The target is the glycine cleavage system H protein of Schizosaccharomyces, a carrier that uses a lipoyl group to shuttle intermediates during glycine breakdown.

Target sequence: MLAPRVCRSGLGSLRSALSSKAASPFFLRSSASAVARPFTAFQWRAANFYSTKRFTKQHEYVNVDGEVGTVGISEYAAHALGEVVFVELPEQGSSVDAGNGLGSVESVKSASDVYSPVSGEITEVNATLSDSPEKVGLSPESEGWLCKIKLSSPEEVKGLLTKEAYDEFCNEEDASH

The starting minibinder has 72 residues: SHEVEEIIRKAGRLHQRVQKEIKRKGNEKSAAWMREIKFLHKSLRSNALEGNLEAARRYYRMMEELLEEVLQ

Here is the predicted structure of the unmutated complex.
Amino acid sequence: MLAPRVCRSGLGSLRSALSSKAASPFFLRSSASAVARPFTAFQWRAANFYSTKRFTKQHEYVNVDGEVGTVGISEYAAHALGEVVFVELPEQGSSVDAGNGLGSVESVKSASDVYSPVSGEITEVNATLSDSPEKVGLSPESEGWLCKIKLSSPEEVKGLLTKEAYDEFCNEEDASH
Amino acid sequence: SHEVEEIIRKAGRLHQRVQKEIKRKGNEKSAAWMREIKFLHKSLRSNALEGNLEAARRYYRMMEELLEEVLQ
Repeated sequence: MLAPRVCRSGLGSLRSALSSKAASPFFLRSSASAVARPFTAFQWRAANFYSTKRFTKQHEYVNVDGEVGTVGISEYAAHALGEVVFVELPEQGSSVDAGNGLGSVESVKSASDVYSPVSGEITEVNATLSDSPEKVGLSPESEGWLCKIKLSSPEEVKGLLTKEAYDEFCNEEDASH
Repeated sequence: SHEVEEIIRKAGRLHQRVQKEIKRKGNEKSAAWMREIKFLHKSLRSNALEGNLEAARRYYRMMEELLEEVLQ
């Protein structure tokens, strides 16, 4: 029985491609009075919305909003890949464990597997990528997201890199060349 | 090279199209079709990157034939 084999080729992972690898104050809209509202609690919550994105060392991100994480590849990874021409997405409704294969991204020059940063159920896939896979390379952290996962183990997010730690990791990868 | 990049680009777009049509069909053959298109596309890339453009073009035609089968 000849079964096709994919995603284990020597083309490498997102990691090898990456070695080239390696504010608006919303609360100011009150026009009814000059009474200053308490600053710290509201602005702290707004800042937390913007700081919920976490990364893996394999250059995936998860952006958590409540029980749902939006998953894609980082801007750093997308830049290293170049022109994306094909994306394999997971099946909506399926489940995945953190670290397991989620799909793949292929550019003109390389192909890489994508691994899930978190465990859970795939509740949505980015249907626009069927017609527009280039979005992954052009806008990976906005329009080019891959899927949404309803988290089964939210504590896993704490083990992922903050944006600051991820940027440091990428700088160290560049320097080690 | 230009020809290698072009056929890789075309194959990527064709694979996206085939994948989309397989999902639309949603029948018992979908898993086998998905395995086949992945194999054909990977074989195409391997041959194109090695400079075997004739082989890559043959795989491209096989991908086109698969699309026709899915659309029936």

The site lies across target strands bearing V85, F86, E88 and E106, flanked by loop residues E83 and V108 and a helical patch around S130 and P133. The binder meets it with helix 1, including positions 5 to 20, and helix 2, including positions 38 to 45. All structures and binding effects here are predicted by computation, not measured. Each variant is compared with the parent sequence, meaning the best design so far.

What happens to binding when R changes to Q at position 9? It likely falls sharply. In helix 1, R9 lies against target E83 and V85 and forms a salt bridge with E83. Glutamine still hydrogen bonds to E83 and touches V85 and V108, but it is neutral, which suggests that the charge pairing matters. R9 stays.

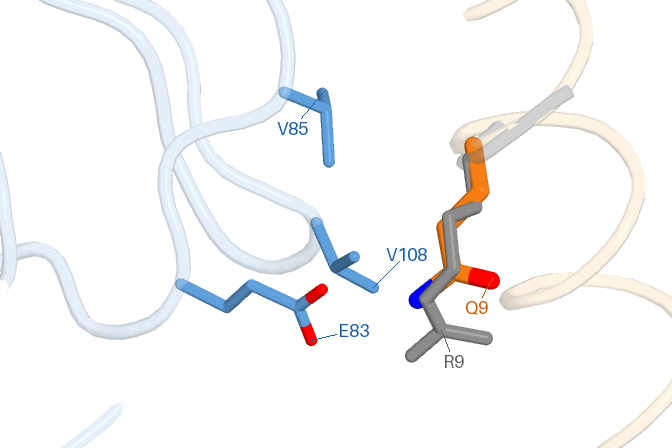
R to Q at binder position 9, near target E83, V85 and V108, with the old side chain gray, the new one orange and target residues blue. Each close-up shows one of several predicted models, with close polar atoms joined by dashes; the text counts only contacts that most of the models share.

Is it good or bad for binding to combine I to S at position 8 with E to R at position 36? Very bad, by prediction. Serine still meets target V108, but offers it much less nonpolar surface than isoleucine does. Position 36, in helix 2, has no lasting target contact either way. The serine is the more obvious suspect, though the pair cannot be separated, and neither edit is kept.

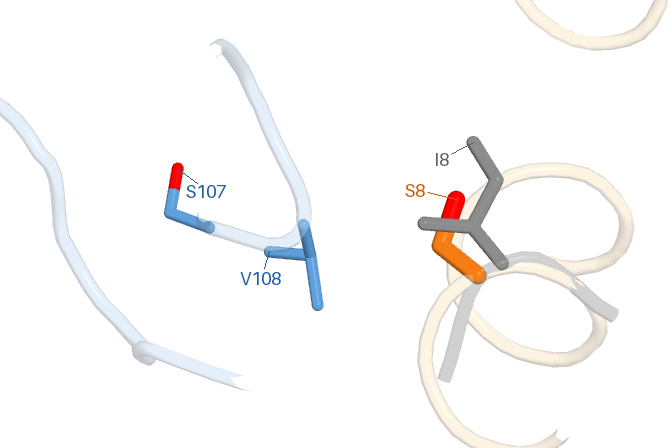
I to S at binder position 8, near target S107 and V108.

With G to A at position 12 and L to Q at position 49, does the variant bind better or worse than the parent sequence? Better, the prediction says. G12 only grazes target V85 and F86, whereas alanine rests its methyl group on V85 and generally favors a helix. In helix 2, L49 has no consistent partner, while glutamine hydrogen bonds to the backbone of target K109. The binder also shifts: its R45 settles against E106, R9 leaves V85, and Q16 loses a hydrogen bond to the V87 backbone. Either edit could be responsible, and both enter the parent sequence.

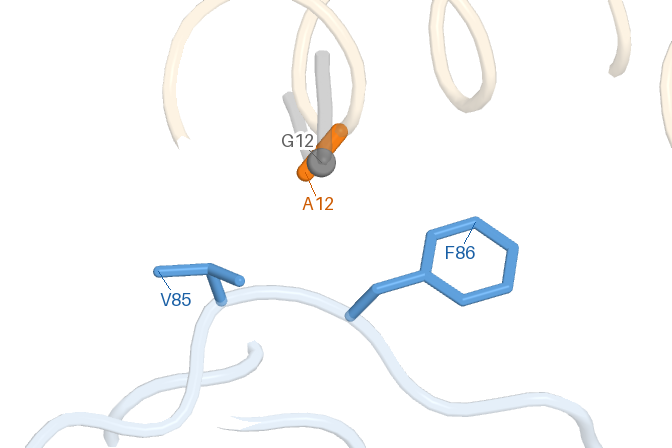
G to A at binder position 12, near target V85 and F86.

Is binding preserved with E to L at position 5 and H to F at position 41? No, it is predicted to be greatly reduced. Position 5 touches target V108 before and after. H41 lies against target F86, but phenylalanine meets E106 instead, and the binder's R45 loses its snug fit there. A ring that cannot hydrogen bond may suit that acidic neighbor poorly, although the leucine could also be at fault. Both edits are dropped.

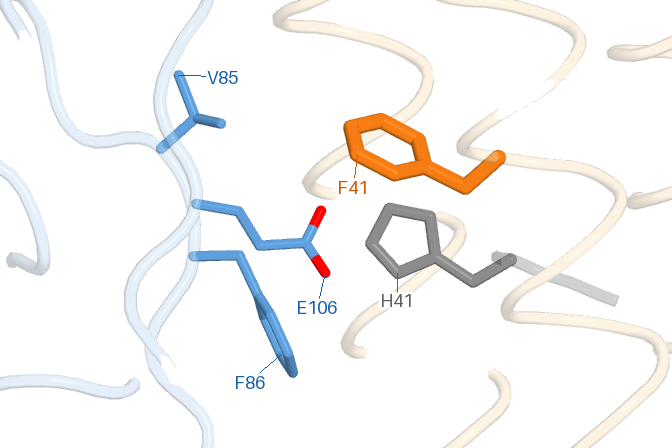
H to F at binder position 41, near target V85, F86 and E106.

What becomes of binding with A to F at position 12 and R to K at position 45? It likely drops steeply. In the parent sequence, A12 sits against target V85, while R45 forms a salt bridge with E106 and hydrogen bonds to the S107 and S110 backbones. The variant cannot be placed reliably on the target, so its contacts are unknown. Phenylalanine may be too large for alanine's space, and lysine has fewer hydrogen bond donors than arginine. Neither is retained.

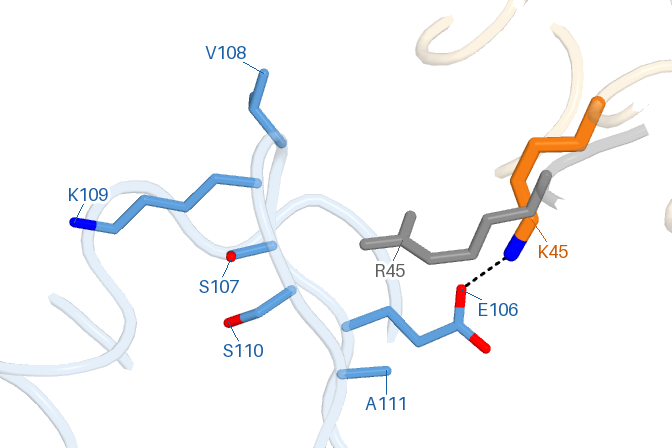
R to K at binder position 45, near target residues E106 through A111.

Is I to L at position 8 good or bad for binding? The modelled effect is very bad. In this parent sequence, I8 brushes target V85, S107 and V108, while leucine brushes only V108. The binder's R45 also gains contact with A111 and loses its hydrogen bond to S110. These small changes hardly explain so large a loss, though the position of the side chain's branch may matter. I8 remains.

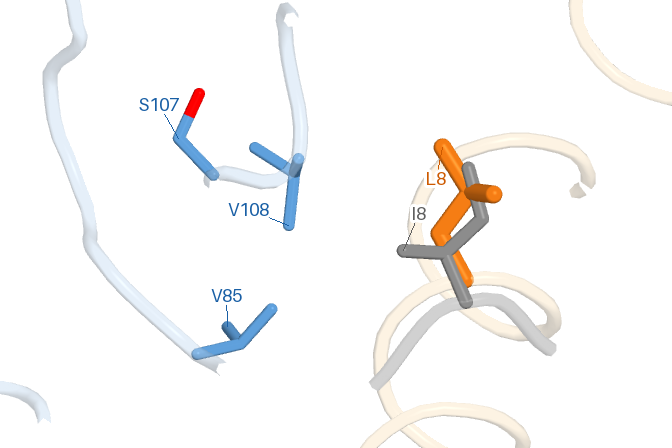
I to L at binder position 8, near target V85, S107 and V108.

Does R to F at position 45 leave the binder holding the target more tightly or less? More tightly, by prediction. Arginine's salt bridge and backbone hydrogen bonds give way to a ring lying against target E106, S110 and A111. The binder's H41 now hydrogen bonds to E106, its Q49 reaches the V108 backbone, and its A12 gains contact with F86. The broad ring seems to cover this patch well while histidine supplies the acid with a polar partner. F45 joins the parent sequence.

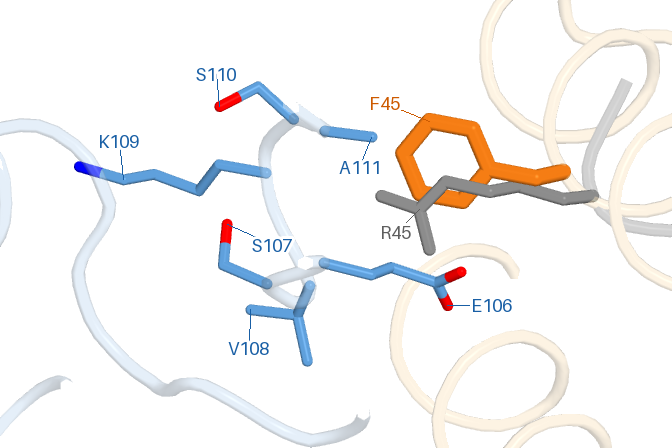
R to F at binder position 45, near target E106, S110 and A111.

Does binding survive A to R at position 12 together with Q to K at position 16? No, a large reduction is predicted. A12 nestles against target V85 and F86, and Q16 touches S130 and hydrogen bonds to its backbone. No dependable arrangement of the complex emerges for the variant. A long, charged residue plausibly crowds the nonpolar space at position 12, but the lysine may contribute too. The parent sequence is unchanged.

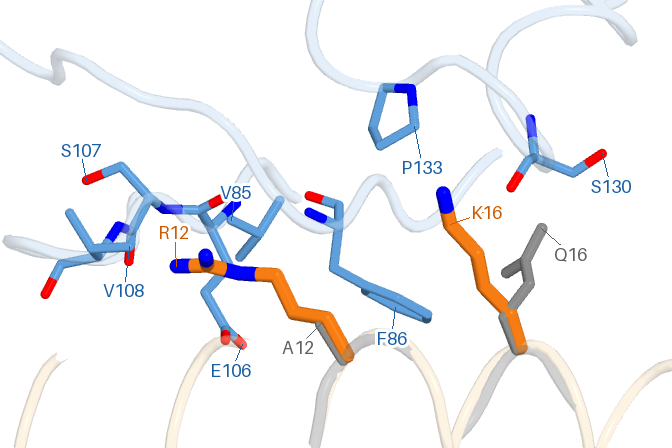
A to R at position 12 and Q to K at position 16, laid onto the earlier design's pose near target V85, F86, S130 and P133.

How does binding respond to E to I at position 5 and F to V at position 45? It likely goes far down. Isoleucine makes only glancing contact with target V108, and valine just reaches E106, giving up S110 and A111. The binder's R9 and Q49 lose their contacts with V108 too. Valine looks too small to replace the ring, though its effect is not isolated. Both edits are discarded.

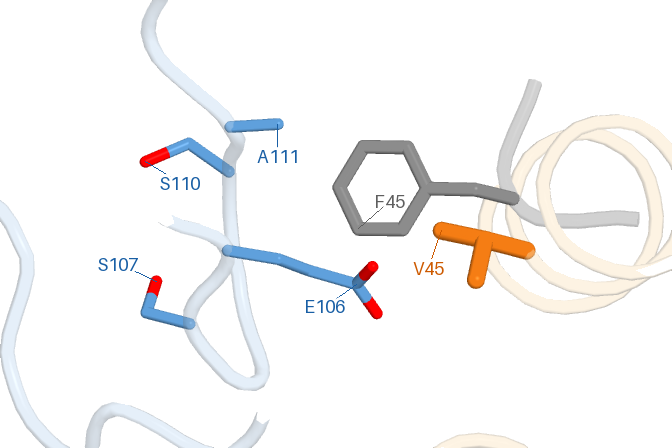
F to V at binder position 45, near target E106, S110 and A111.

Are E to Q at position 5 and Q to Y at position 16 good or bad for binding? Good, as computed. Position 5 keeps its contact with target V108 while shedding a negative charge. Q16 engages only S130, whereas tyrosine lies against F86, S130 and P133 and hydrogen bonds to the V87 and L129 backbones. The gain comes despite losing the salt bridge from binder K20 to D131 and the Q49 hydrogen bond to V108. Tyrosine's ring and hydroxyl offer a plausible explanation, but the edits share the credit, and both are carried forward.

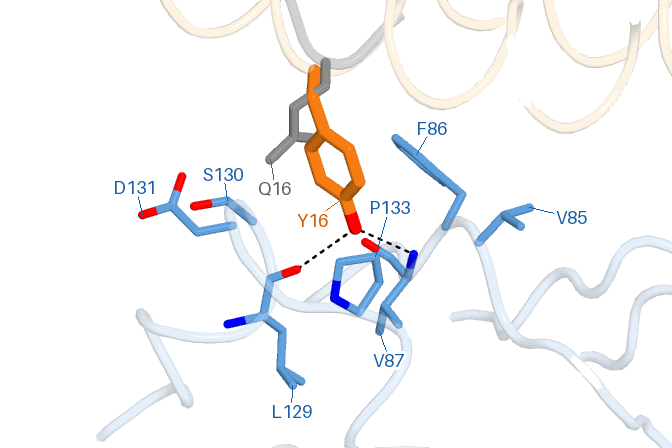
Q to Y at binder position 16, near target F86, V87, L129, S130 and P133.

Is binding better or worse after R to P at position 9? Worse, according to the prediction. R9 contacts target V108 and pairs with E83, while proline only skims V85 and V108. The binder's Q49 also moves its hydrogen bond from K109 to V108. As with glutamine, the salt bridge disappears, and proline may additionally disturb helix 1. Arginine stays.

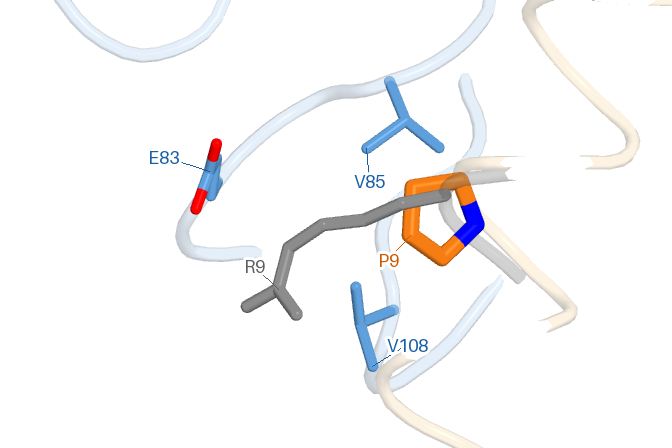
R to P at binder position 9, near target E83, V85 and V108.

Is binding maintained with Q to L at position 5 and Q to F at position 49? No, it is expected to be much weaker. Leucine still touches target V108. Phenylalanine leans on K109 but cannot make glutamine's backbone hydrogen bond, and the binder's R9 fits less closely against E83. The lost hydrogen bond may matter, yet leucine at position 5 has also appeared in an earlier losing pair. Neither edit is adopted.

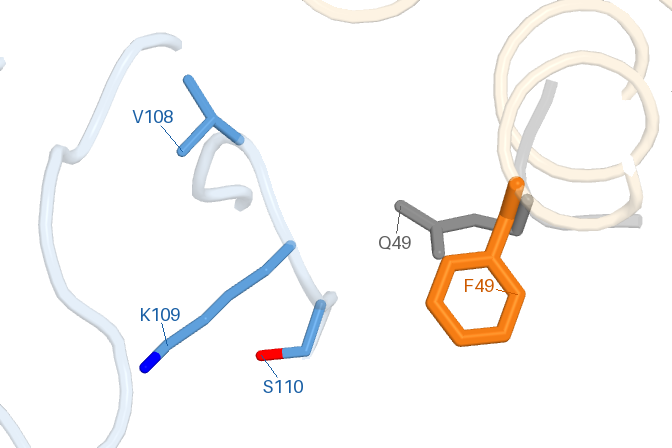
Q to F at binder position 49, near target V108, K109 and S110.

What does I to V at position 8 do to binding? It likely stays put. Valine keeps the contact with target V108, while the binder's Q49 switches its hydrogen bond from K109 to V108 and rests against K109. Valine and isoleucine are both nonpolar and branch next to the backbone, a combination that serine and leucine lack and that may suit this spot. With no clear gain, I8 is kept.

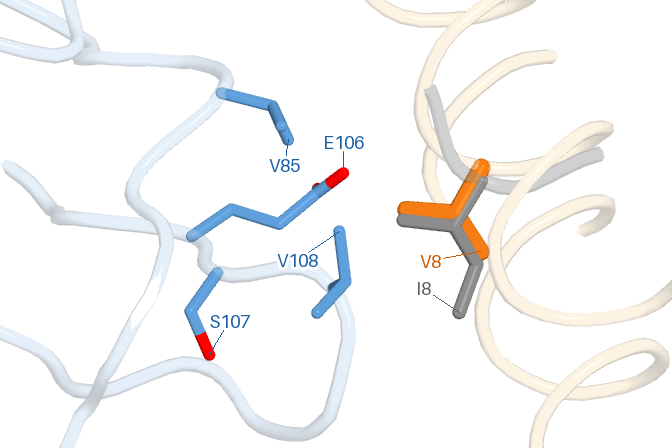
I to V at binder position 8, near target V85, S107 and V108.

Would R to D at position 9 with Y to V at position 16 be good or bad for binding? Very bad, in the model. The variant has no trustworthy placement, so its contacts cannot be read. Aspartate would put a negative charge where arginine pairs with target E83, and valine has neither tyrosine's reach across F86 and P133 nor its hydroxyl. Either could be costly, and both are left behind.

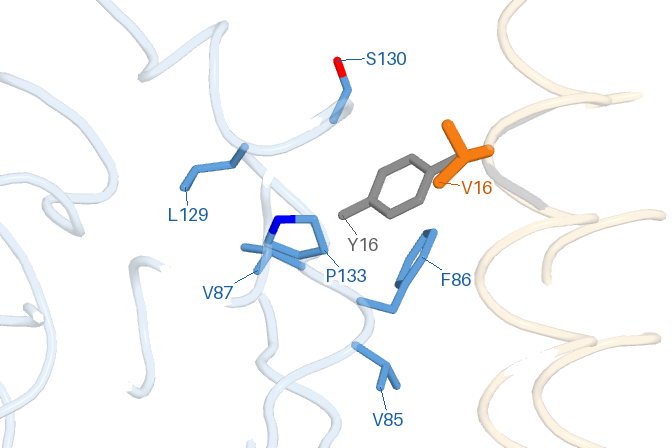
Y to V at binder position 16, laid onto the earlier design's pose near target F86, V87, L129, S130 and P133.

Does Y to W at position 16 improve binding or worsen it? Neither, as predicted binding looks about equal. Tryptophan keeps the contacts with target F86, S130 and P133, lies against V87 and L129 instead of hydrogen bonding to them, and bonds to the V85 backbone. The binder's A12 loses touch with F86. The patch appears to accept either large aromatic residue with a hydrogen bond donor, and Y16 stays.

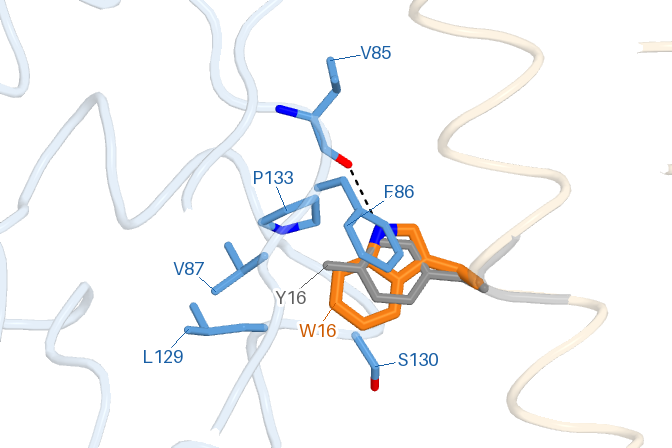
Y to W at binder position 16, near target V85, F86, V87, L129, S130 and P133.

The best design overall carries E to Q at position 5, G to A at position 12, Q to Y at position 16, R to F at position 45 and L to Q at position 49. It is predicted to bind far better than the starting design, and its interface is modelled with confidence.

Final sequence: SHEVQEIIRKAARLHYRVQKEIKRKGNEKSAAWMREIKFLHKSLFSNAQEGNLEAARRYYRMMEELLEEVLQ

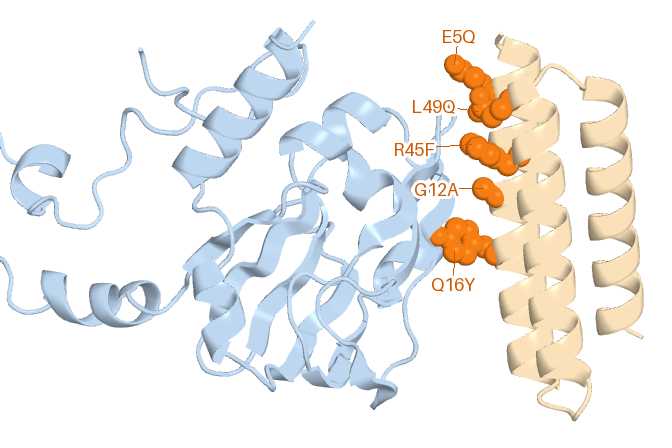
The final complex, with the target pale blue, the binder pale orange and the side chains that differ from the start shown as orange spheres.

What does this target want from a binder? On helix 1, the predictions favor arginine at position 9 to pair with target E83, isoleucine or valine at position 8 beside V108, and tyrosine or tryptophan at position 16 across F86, S130 and P133. On helix 2, they favor phenylalanine at position 45 over E106, S110 and A111. Support is less direct for a small alanine at position 12 against V85 and F86, histidine at position 41 beside F86 and E106, and glutamines at positions 5 and 49 along the V108 and K109 loop, since these are only changed in pairs. Binder H15 against F86 and K38 paired with E88 complete the interface but are untested.

The predictions argue most directly against losing the positive charge at position 9 or placing leucine at position 8. More tentatively, they disfavor serine at position 8, bulk at position 12, valine or lysine at positions 16 and 45, leucine or isoleucine at position 5, and phenylalanine at positions 41 and 49.